The binder covers a surface of prophage pi2 protein 38 formed largely by β-strands, with adjoining loops and a few helical residues. Aromatic and aliphatic side chains lie there among charged and polar ones.

Target sequence: MKLVEFAELLTETGLIIQYHSFKKGQAPNPPYVVYTAGRPVVQLGDNQQEFKVDTVIVELVTDKKELALEEKLENLLNQSKFFFEKEDETYIDSEELFVVTYSVYLY

The starting design is a helical minibinder of 89 residues: NNYLSLAEKERAQMRQAMKLPSNEVIRMLILQTLYNVQNGNLKLAQKYLKQLQAEVKKHPQYLKFKQFRKLMSMVEEMVQELKEKVDAQ

Predicted structure:
């Protein structure tokens, strides 16, 4: 699956979906989702060479802990049969934002 | 500055959280399995699935996590679906 097709899937959340970042001062009020092309997983130079798997970093941004939104996003990924890992959950004090981060693999 | 105006790499540096330990061997075995499913390589997909299942048995603590159990079920299902497709030709 390509990054563009994955981004279209994210719109099924009903949230604002943004690539990479917002211009300074232009981020909307939460909730929203930011996705970025991550570093690919590459197997080189040994008996397990010959594959490259693209990675997408997905950040769910909220102004309070939103378990229902996390579950909605995770269910969408599971139903679409994506391998993903929940990387971290962070509160950004200066912005008063909760950020839940996922790594999604596009094979 | 505004957190969301930073590049993802910079945002990652600002985030501070303890997360569950990842297992690089298990991750790579999952990716090898699914990559071969996507490419229709049943024999290799089955080989890596067997290795994945053996590695997971060494780490039973991962099976306490619902999302990990869902992940393993998804991987097993995708290999089985490929097998059925190949067997039906």
């Amino acid at each position: 699956m390509k990054l563009v097709e994955f981004a279209e899937l994210l719109t099924e959340t009903g949230l604002i979906i943004q690539y990479h970042s917002f211009k300074k001062g232009q981020a909307p009020n939460p909730p929203y989702v930011v996705y970025t092309a991550g570093r690919p997983v590459v197997q080189l130079g040994d008996n397990q060479q010959e594959f490259k798997v693209d990675t997408v970093i997905v950040e769910l941004v909220t102004d309070k802990k939103e378990l229902a939104l996390e579950e909605k996003l995770e269910n969408l990924l599971n139903q679409s049969k994506f391998f993903f890992e929940k990387e971290d959950e962070t509160y950004i004090d200066s912005e008063e934002l909760f950020v839940v981060t996922y790594s999604v693999y596009l094979y | 500055n505004n957190y969301l105006s930073l590049a993802e790499k910079e945002r990652a540096q600002m985030r501070q959280a303890m997360k569950l330990p990842s297992n690089e061997v298990i991750r790579m075995l999952i990716l090898q399995t699914l990559y071969n499913v996507q490419n229709g390589n049943l024999k290799l997909a089955q080989k890596y699935l067997k290795q994945l299942q053996a590695e997971v048995k060494k780490h039973p603590q991962y099976l306490k996590f619902k999302q990990f159990r869902k992940l393993m079920s998804m991987v097993e299902e995708m290999v089985q679906e490929l097998k059925e497709k190949v067997d039906a030709q």

Nothing has been assayed: all structures and effects on binding are predictions. Each trial compares one binder substitution with the parent, the best design up to that point.

## Trial 1: p.Leu31Phe

For p.Leu31Phe, the predicted result is a large loss of binding relative to the parent. Leu31, on binder helix 2, sits against target Val41, Phe51, Phe83 and Tyr105. Phenylalanine is also hydrophobic, but its rigid ring may not fit among them. The variant cannot be placed reliably on the target, so its contacts are unknown.

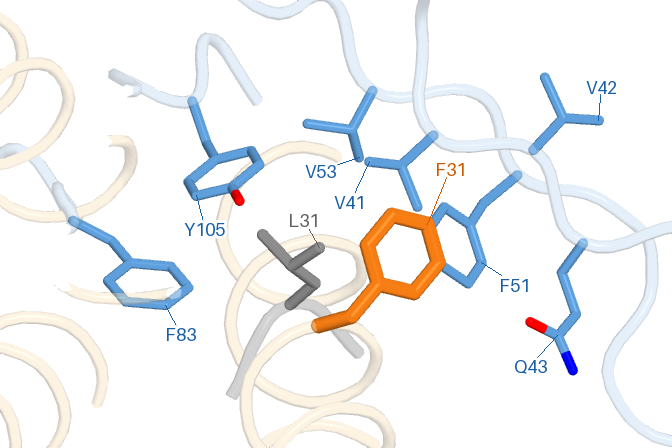
p.Leu31Phe overlaid on the parent's pose, with the old side chain gray, the new one orange and target residues, including Val41, Phe51, Phe83 and Tyr105, blue. Dashes in these pictures mark polar contacts in a single prediction; the text goes by what most predictions agree on, which may be fewer bonds.

## Trial 2: p.Arg27Asn

If tested, p.Arg27Asn is expected to fall behind the parent. Arg27, also on binder helix 2, lies along target Phe83, forms a salt bridge with Glu85 and hydrogen-bonds to Tyr105. Short, neutral asparagine probably cannot replace these interactions, although the variant's binding geometry is uncertain.

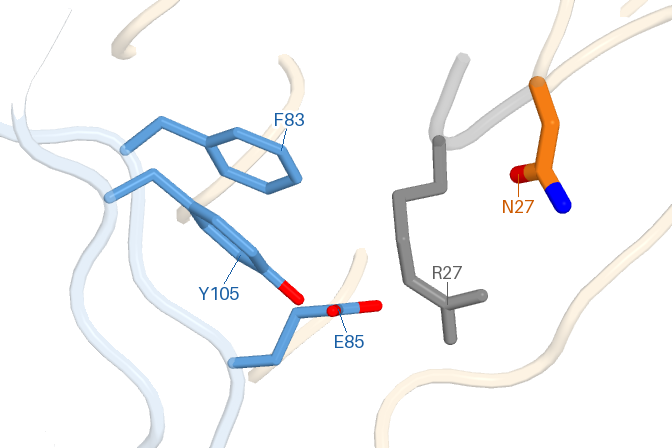
p.Arg27Asn overlaid on the parent's pose, beside target Phe83, Glu85 and Tyr105.

## Trial 3: p.Leu31Met

The p.Leu31Met substitution is predicted to weaken binding. No dependable model shows how methionine meets the hydrophobic target residues around binder Leu31. Its flexible, unbranched chain may fill that space less snugly than leucine does.

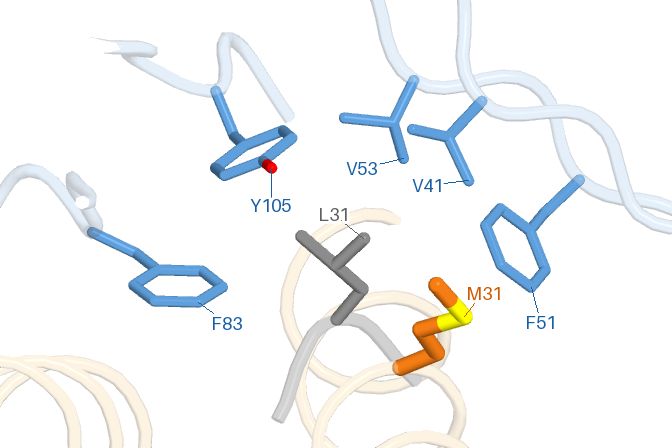
p.Leu31Met overlaid on the parent's pose, among target Val41, Phe51, Val53, Phe83 and Tyr105.

## Trial 4: p.Leu71Thr

The prediction for p.Leu71Thr is greatly enhanced binding, and this variant becomes the parent. Both leucine and threonine at this site on binder helix 5 rest against target Phe83, so the contacts do not explain the gain. One possibility is that a smaller side chain lets the helix settle more comfortably around the ring.

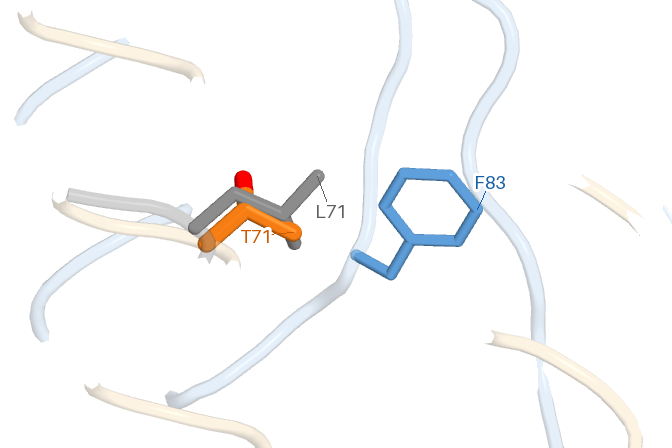
p.Leu71Thr beside target Phe83.

## Trial 5: p.Asn1Ser

With p.Asn1Ser, predicted binding is essentially unchanged, and the parent is retained. Asn1, in the binder's N-terminal loop, has no consistent partner, whereas serine hydrogen-bonds to target Glu95. Contacts also appear elsewhere, including binder Leu4 with target Phe22 and binder Arg11 with target Thr36. Exposed hydrogen bonds may add little because they replace bonds to water.

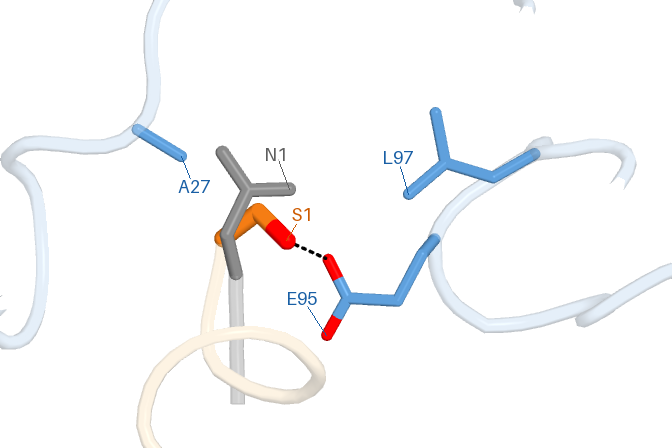
p.Asn1Ser near target Ala27, Glu95 and Leu97.

## Trial 6: p.Leu34Gln

The computed binding call for p.Leu34Gln is no appreciable change, so leucine stays. On binder helix 2, Leu34 leans on target Tyr107, while glutamine only grazes Lys81, Phe83 and Tyr107. Tolerance of this looser, polar replacement suggests that the leucine contact contributes modestly.

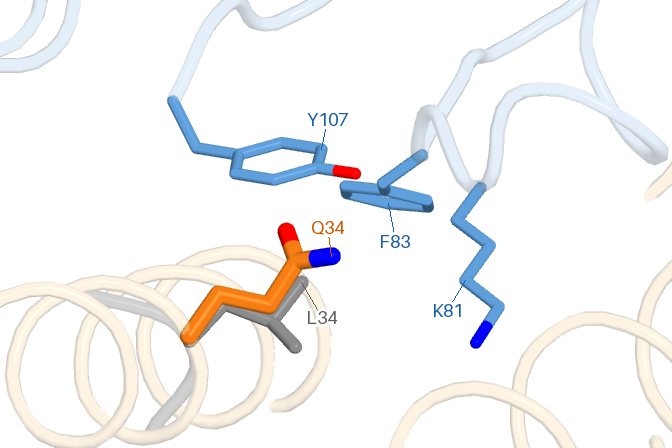
p.Leu34Gln with target Lys81, Phe83 and Tyr107.

## Trial 7: p.Leu4Tyr

For p.Leu4Tyr, the modelled result is a gain in binding over the parent, and the substitution is carried forward. Tyrosine adds an aromatic ring and a hydroxyl to the binder's N-terminal loop. Neither residue holds a persistent target contact in this comparison, which leaves the gain unexplained.

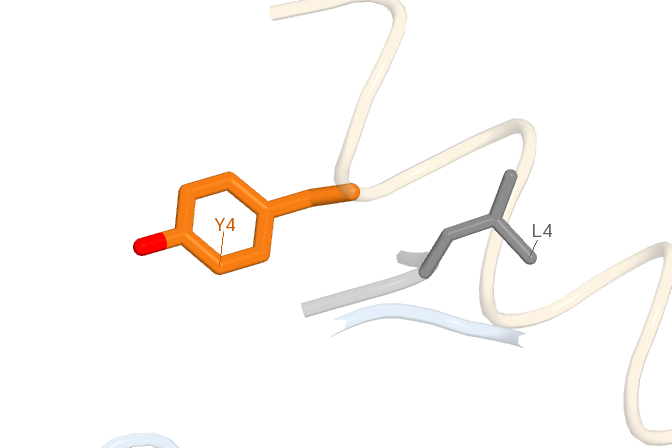
p.Leu4Tyr with the old binder overlaid on the new pose and no target residue close enough to draw.

## Trial 8: p.Tyr35Leu

In a binding test, p.Tyr35Leu would be expected to trail the parent. Tyr35, on binder helix 2, packs against target Phe51. Leucine keeps that partner and also reaches target Tyr107, but its smaller aliphatic surface may be a poor substitute for contact between aromatic rings.

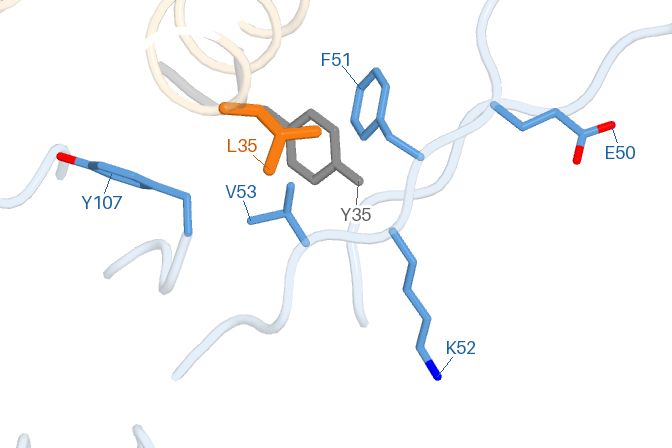
p.Tyr35Leu with nearby target residues, including Glu50, Phe51 and Tyr107.

## Trial 9: p.Leu31Trp

The p.Leu31Trp substitution is predicted to weaken binding sharply. Tryptophan retains this parent's contacts with target Val41, Phe83 and Tyr105 and adds Gln43 and Phe51. However, binder Met28 loses target Val41 and Phe51, while binder Leu44 and Tyr48 pick up target Asp46. The bulky indole appears to rearrange the interface at the expense of neighbouring packing.

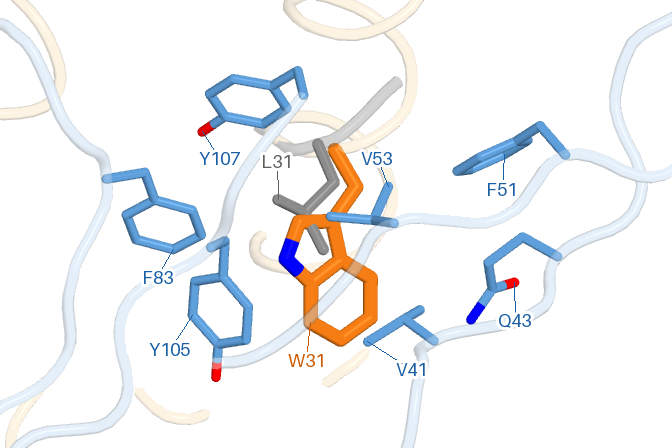
p.Leu31Trp among target residues including Val41, Gln43, Phe51, Phe83 and Tyr105.

## Trial 10: p.Leu31Gln

The prediction for p.Leu31Gln is greatly reduced binding. No trustworthy arrangement of the complex emerges. In leucine's place against target Val41, Phe83 and Tyr105, a polar amide would probably shed water without finding adequate hydrogen-bond partners.

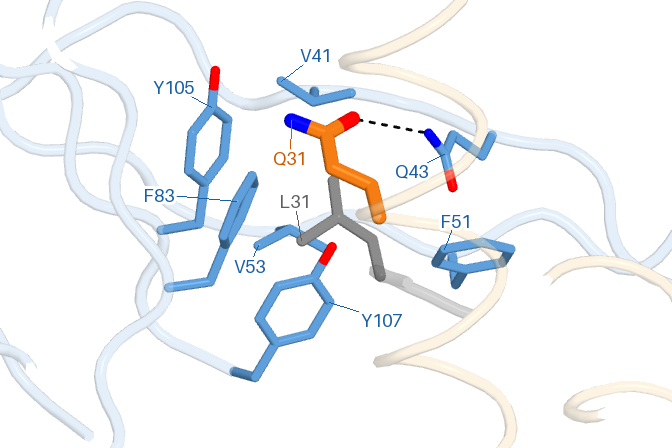
p.Leu31Gln with target residues including Val41, Phe51, Phe83 and Tyr105.

## Trial 11: p.Asn36Ser

With p.Asn36Ser, modelled binding stays about the same, and the substitution is not kept. Asn36, on binder helix 2, only brushes target Gln49. Serine hydrogen-bonds to it, and binder Gln32 and Tyr35 engage it too. The cost of desolvating and ordering that glutamine may offset the new interactions.

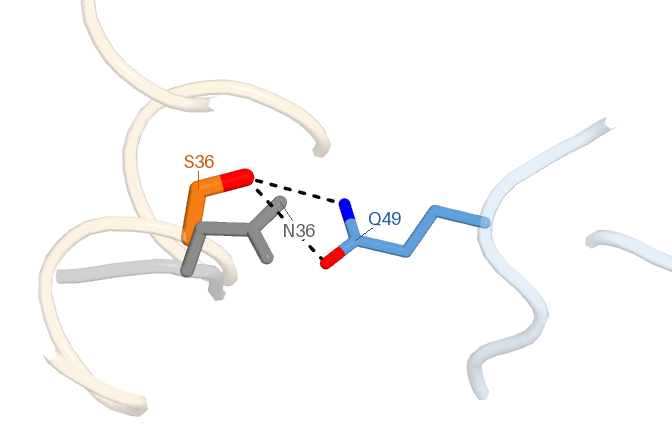
p.Asn36Ser beside target Gln49.

## Trial 12: p.Gln67Arg

The predicted binding call for p.Gln67Arg is no real change, so the parent stands. Gln67, on binder helix 5, hydrogen-bonds to target Asn78 and contacts Phe84. Arginine keeps Phe84 but exchanges the hydrogen bond for packing against target Lys86, apparently an even trade.

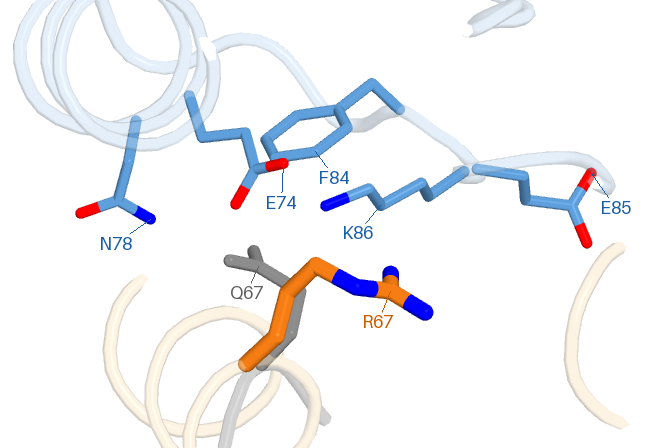
p.Gln67Arg near target residues including Asn78, Phe84 and Lys86.

## Trial 13: p.Lys70Arg

For p.Lys70Arg, the computed result is parity with the parent, and lysine remains. Both side chains merely skim target Asn75 and Asn78 from binder helix 5. Preserving the positive charge at such a marginal contact plausibly alters little.

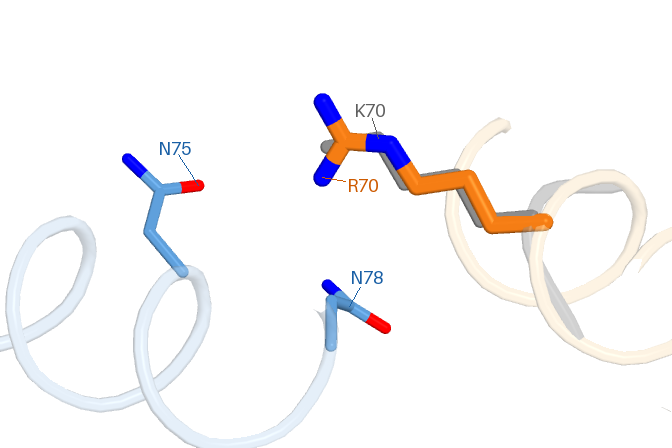
p.Lys70Arg beside target Asn75 and Asn78.

## Trial 14: p.Met28Glu

If tested, p.Met28Glu is expected to fall far behind the parent. Met28, on binder helix 2, spans target Val41, Gln43 and Phe51, whereas glutamate retains only Gln43. Binder Gln38 also loses target Tyr107, and new contacts elsewhere, such as binder Arg15 with target Ile57, do not compensate. The likely cost is lost hydrophobic packing combined with a charge beside a nonpolar surface.

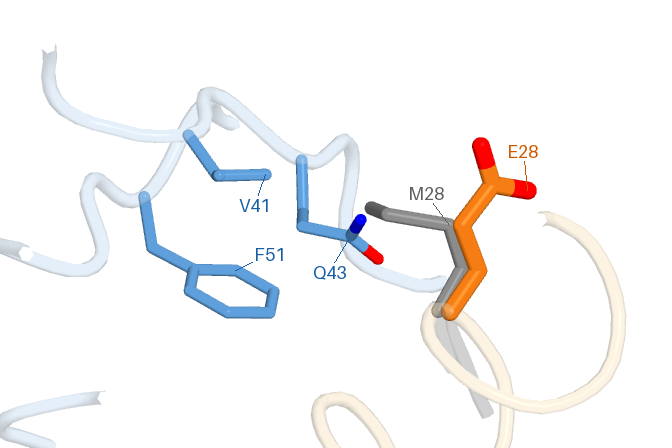
p.Met28Glu with target Val41, Gln43 and Phe51.

## Trial 15: p.Arg27Ile

The p.Arg27Ile substitution is predicted to weaken binding. Isoleucine still touches target Phe83 and Glu85, but the salt bridge to Glu85 and the packing against Tyr105 disappear. Hydrophobic bulk alone seems unable to replace arginine's reach and charge.

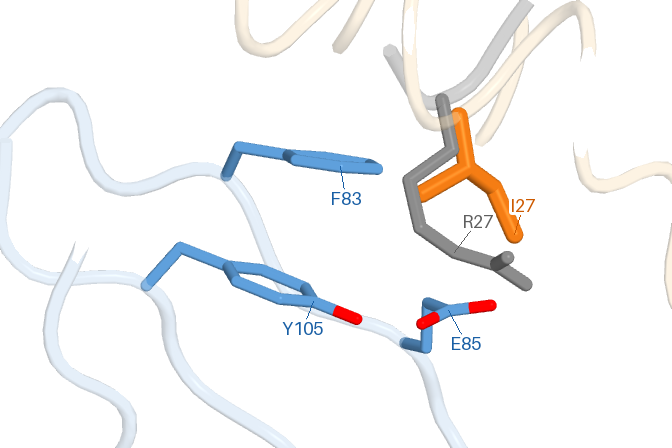
p.Arg27Ile beside target Phe83, Glu85 and Tyr105.

## Trial 16: p.Asn39Arg

The prediction for p.Asn39Arg is enhanced binding, and this variant becomes the parent. Asn39, on binder helix 2, has no lasting target contact, and arginine makes only glancing contact with target Tyr107. That is too little to explain the gain, though arginine's greater helix propensity or its attraction to the acidic target may contribute.

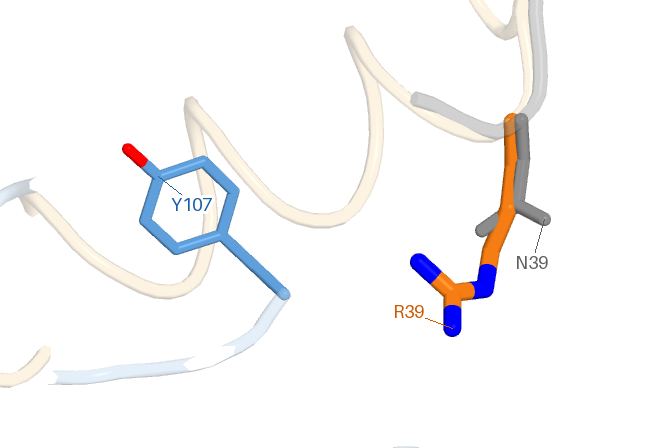
p.Asn39Arg near target Tyr107.

## Trial 17: p.Arg27Ala

With p.Arg27Ala, the design is predicted to be a worse binder, so arginine stays. Alanine keeps contact with target Phe83 but gives up the Glu85 salt bridge and the Tyr105 hydrogen bond. New hydrogen bonds from binder Asn1 to target Tyr32 and from binder Lys70 to target Asn75 apparently cannot make up the difference.

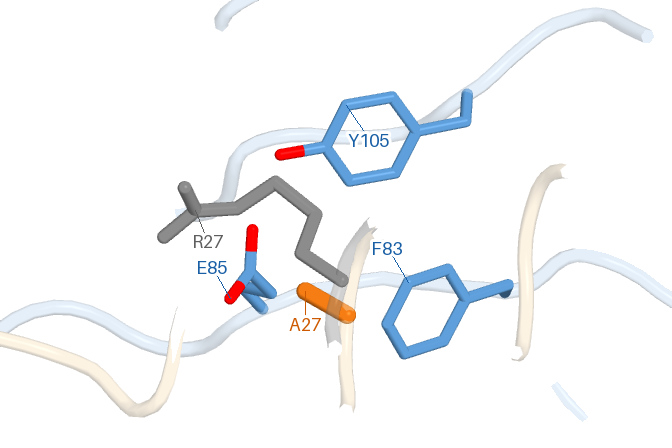
p.Arg27Ala with target Phe83, Glu85 and Tyr105.

## The best design and its interface

The best design carries p.Leu4Tyr/p.Asn39Arg/p.Leu71Thr: NNYYSLAEKERAQMRQAMKLPSNEVIRMLILQTLYNVQRGNLKLAQKYLKQLQAEVKKHPQYLKFKQFRKTMSMVEEMVQELKEKVDAQ

It is predicted to bind far better than the starting design, and its interface is modelled with confidence. In this complex, binder Tyr4 lies against target Tyr32, Val34, Glu59 and Val61 and shares a backbone hydrogen bond with Phe22. These contacts could explain the benefit of tyrosine, but their absence in trial 7 makes that reading tentative.

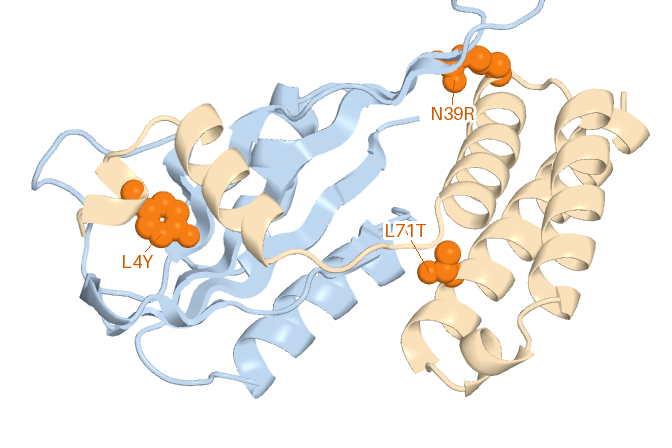
The whole final complex, with the target pale blue, the binder pale orange and the substituted side chains Tyr4, Arg39 and Thr71 as orange spheres.

## What the target asks of a binder

The predictions favor an interface centred on binder helix 2, covering target Val41, Phe51, Phe83 and Tyr105. Binder position 31 does best with leucine: phenylalanine, tryptophan and glutamine are far worse and methionine is worse, suggesting that shape matters alongside hydrophobicity. Position 28 favors nonpolar methionine over glutamate, and position 35 favors aromatic tyrosine over leucine. Position 27 favors arginine, whose long, cationic side chain reaches target Glu85 and Tyr105, over the shorter, neutral asparagine, isoleucine and alanine.

Around this core, the predictions favor threonine at binder position 71 beside target Phe83, tyrosine at 4 and arginine at 39, although the structural reasons are less clear. Binder positions 1, 34, 36, 67 and 70 each tolerate the one alternative tried, without evident benefit. Added contacts alone are therefore a poor guide to predicted affinity. The changes to avoid are large rings or a polar amide at 31, a negative charge at 28, removal of the ring at 35 and loss of the salt bridge at 27.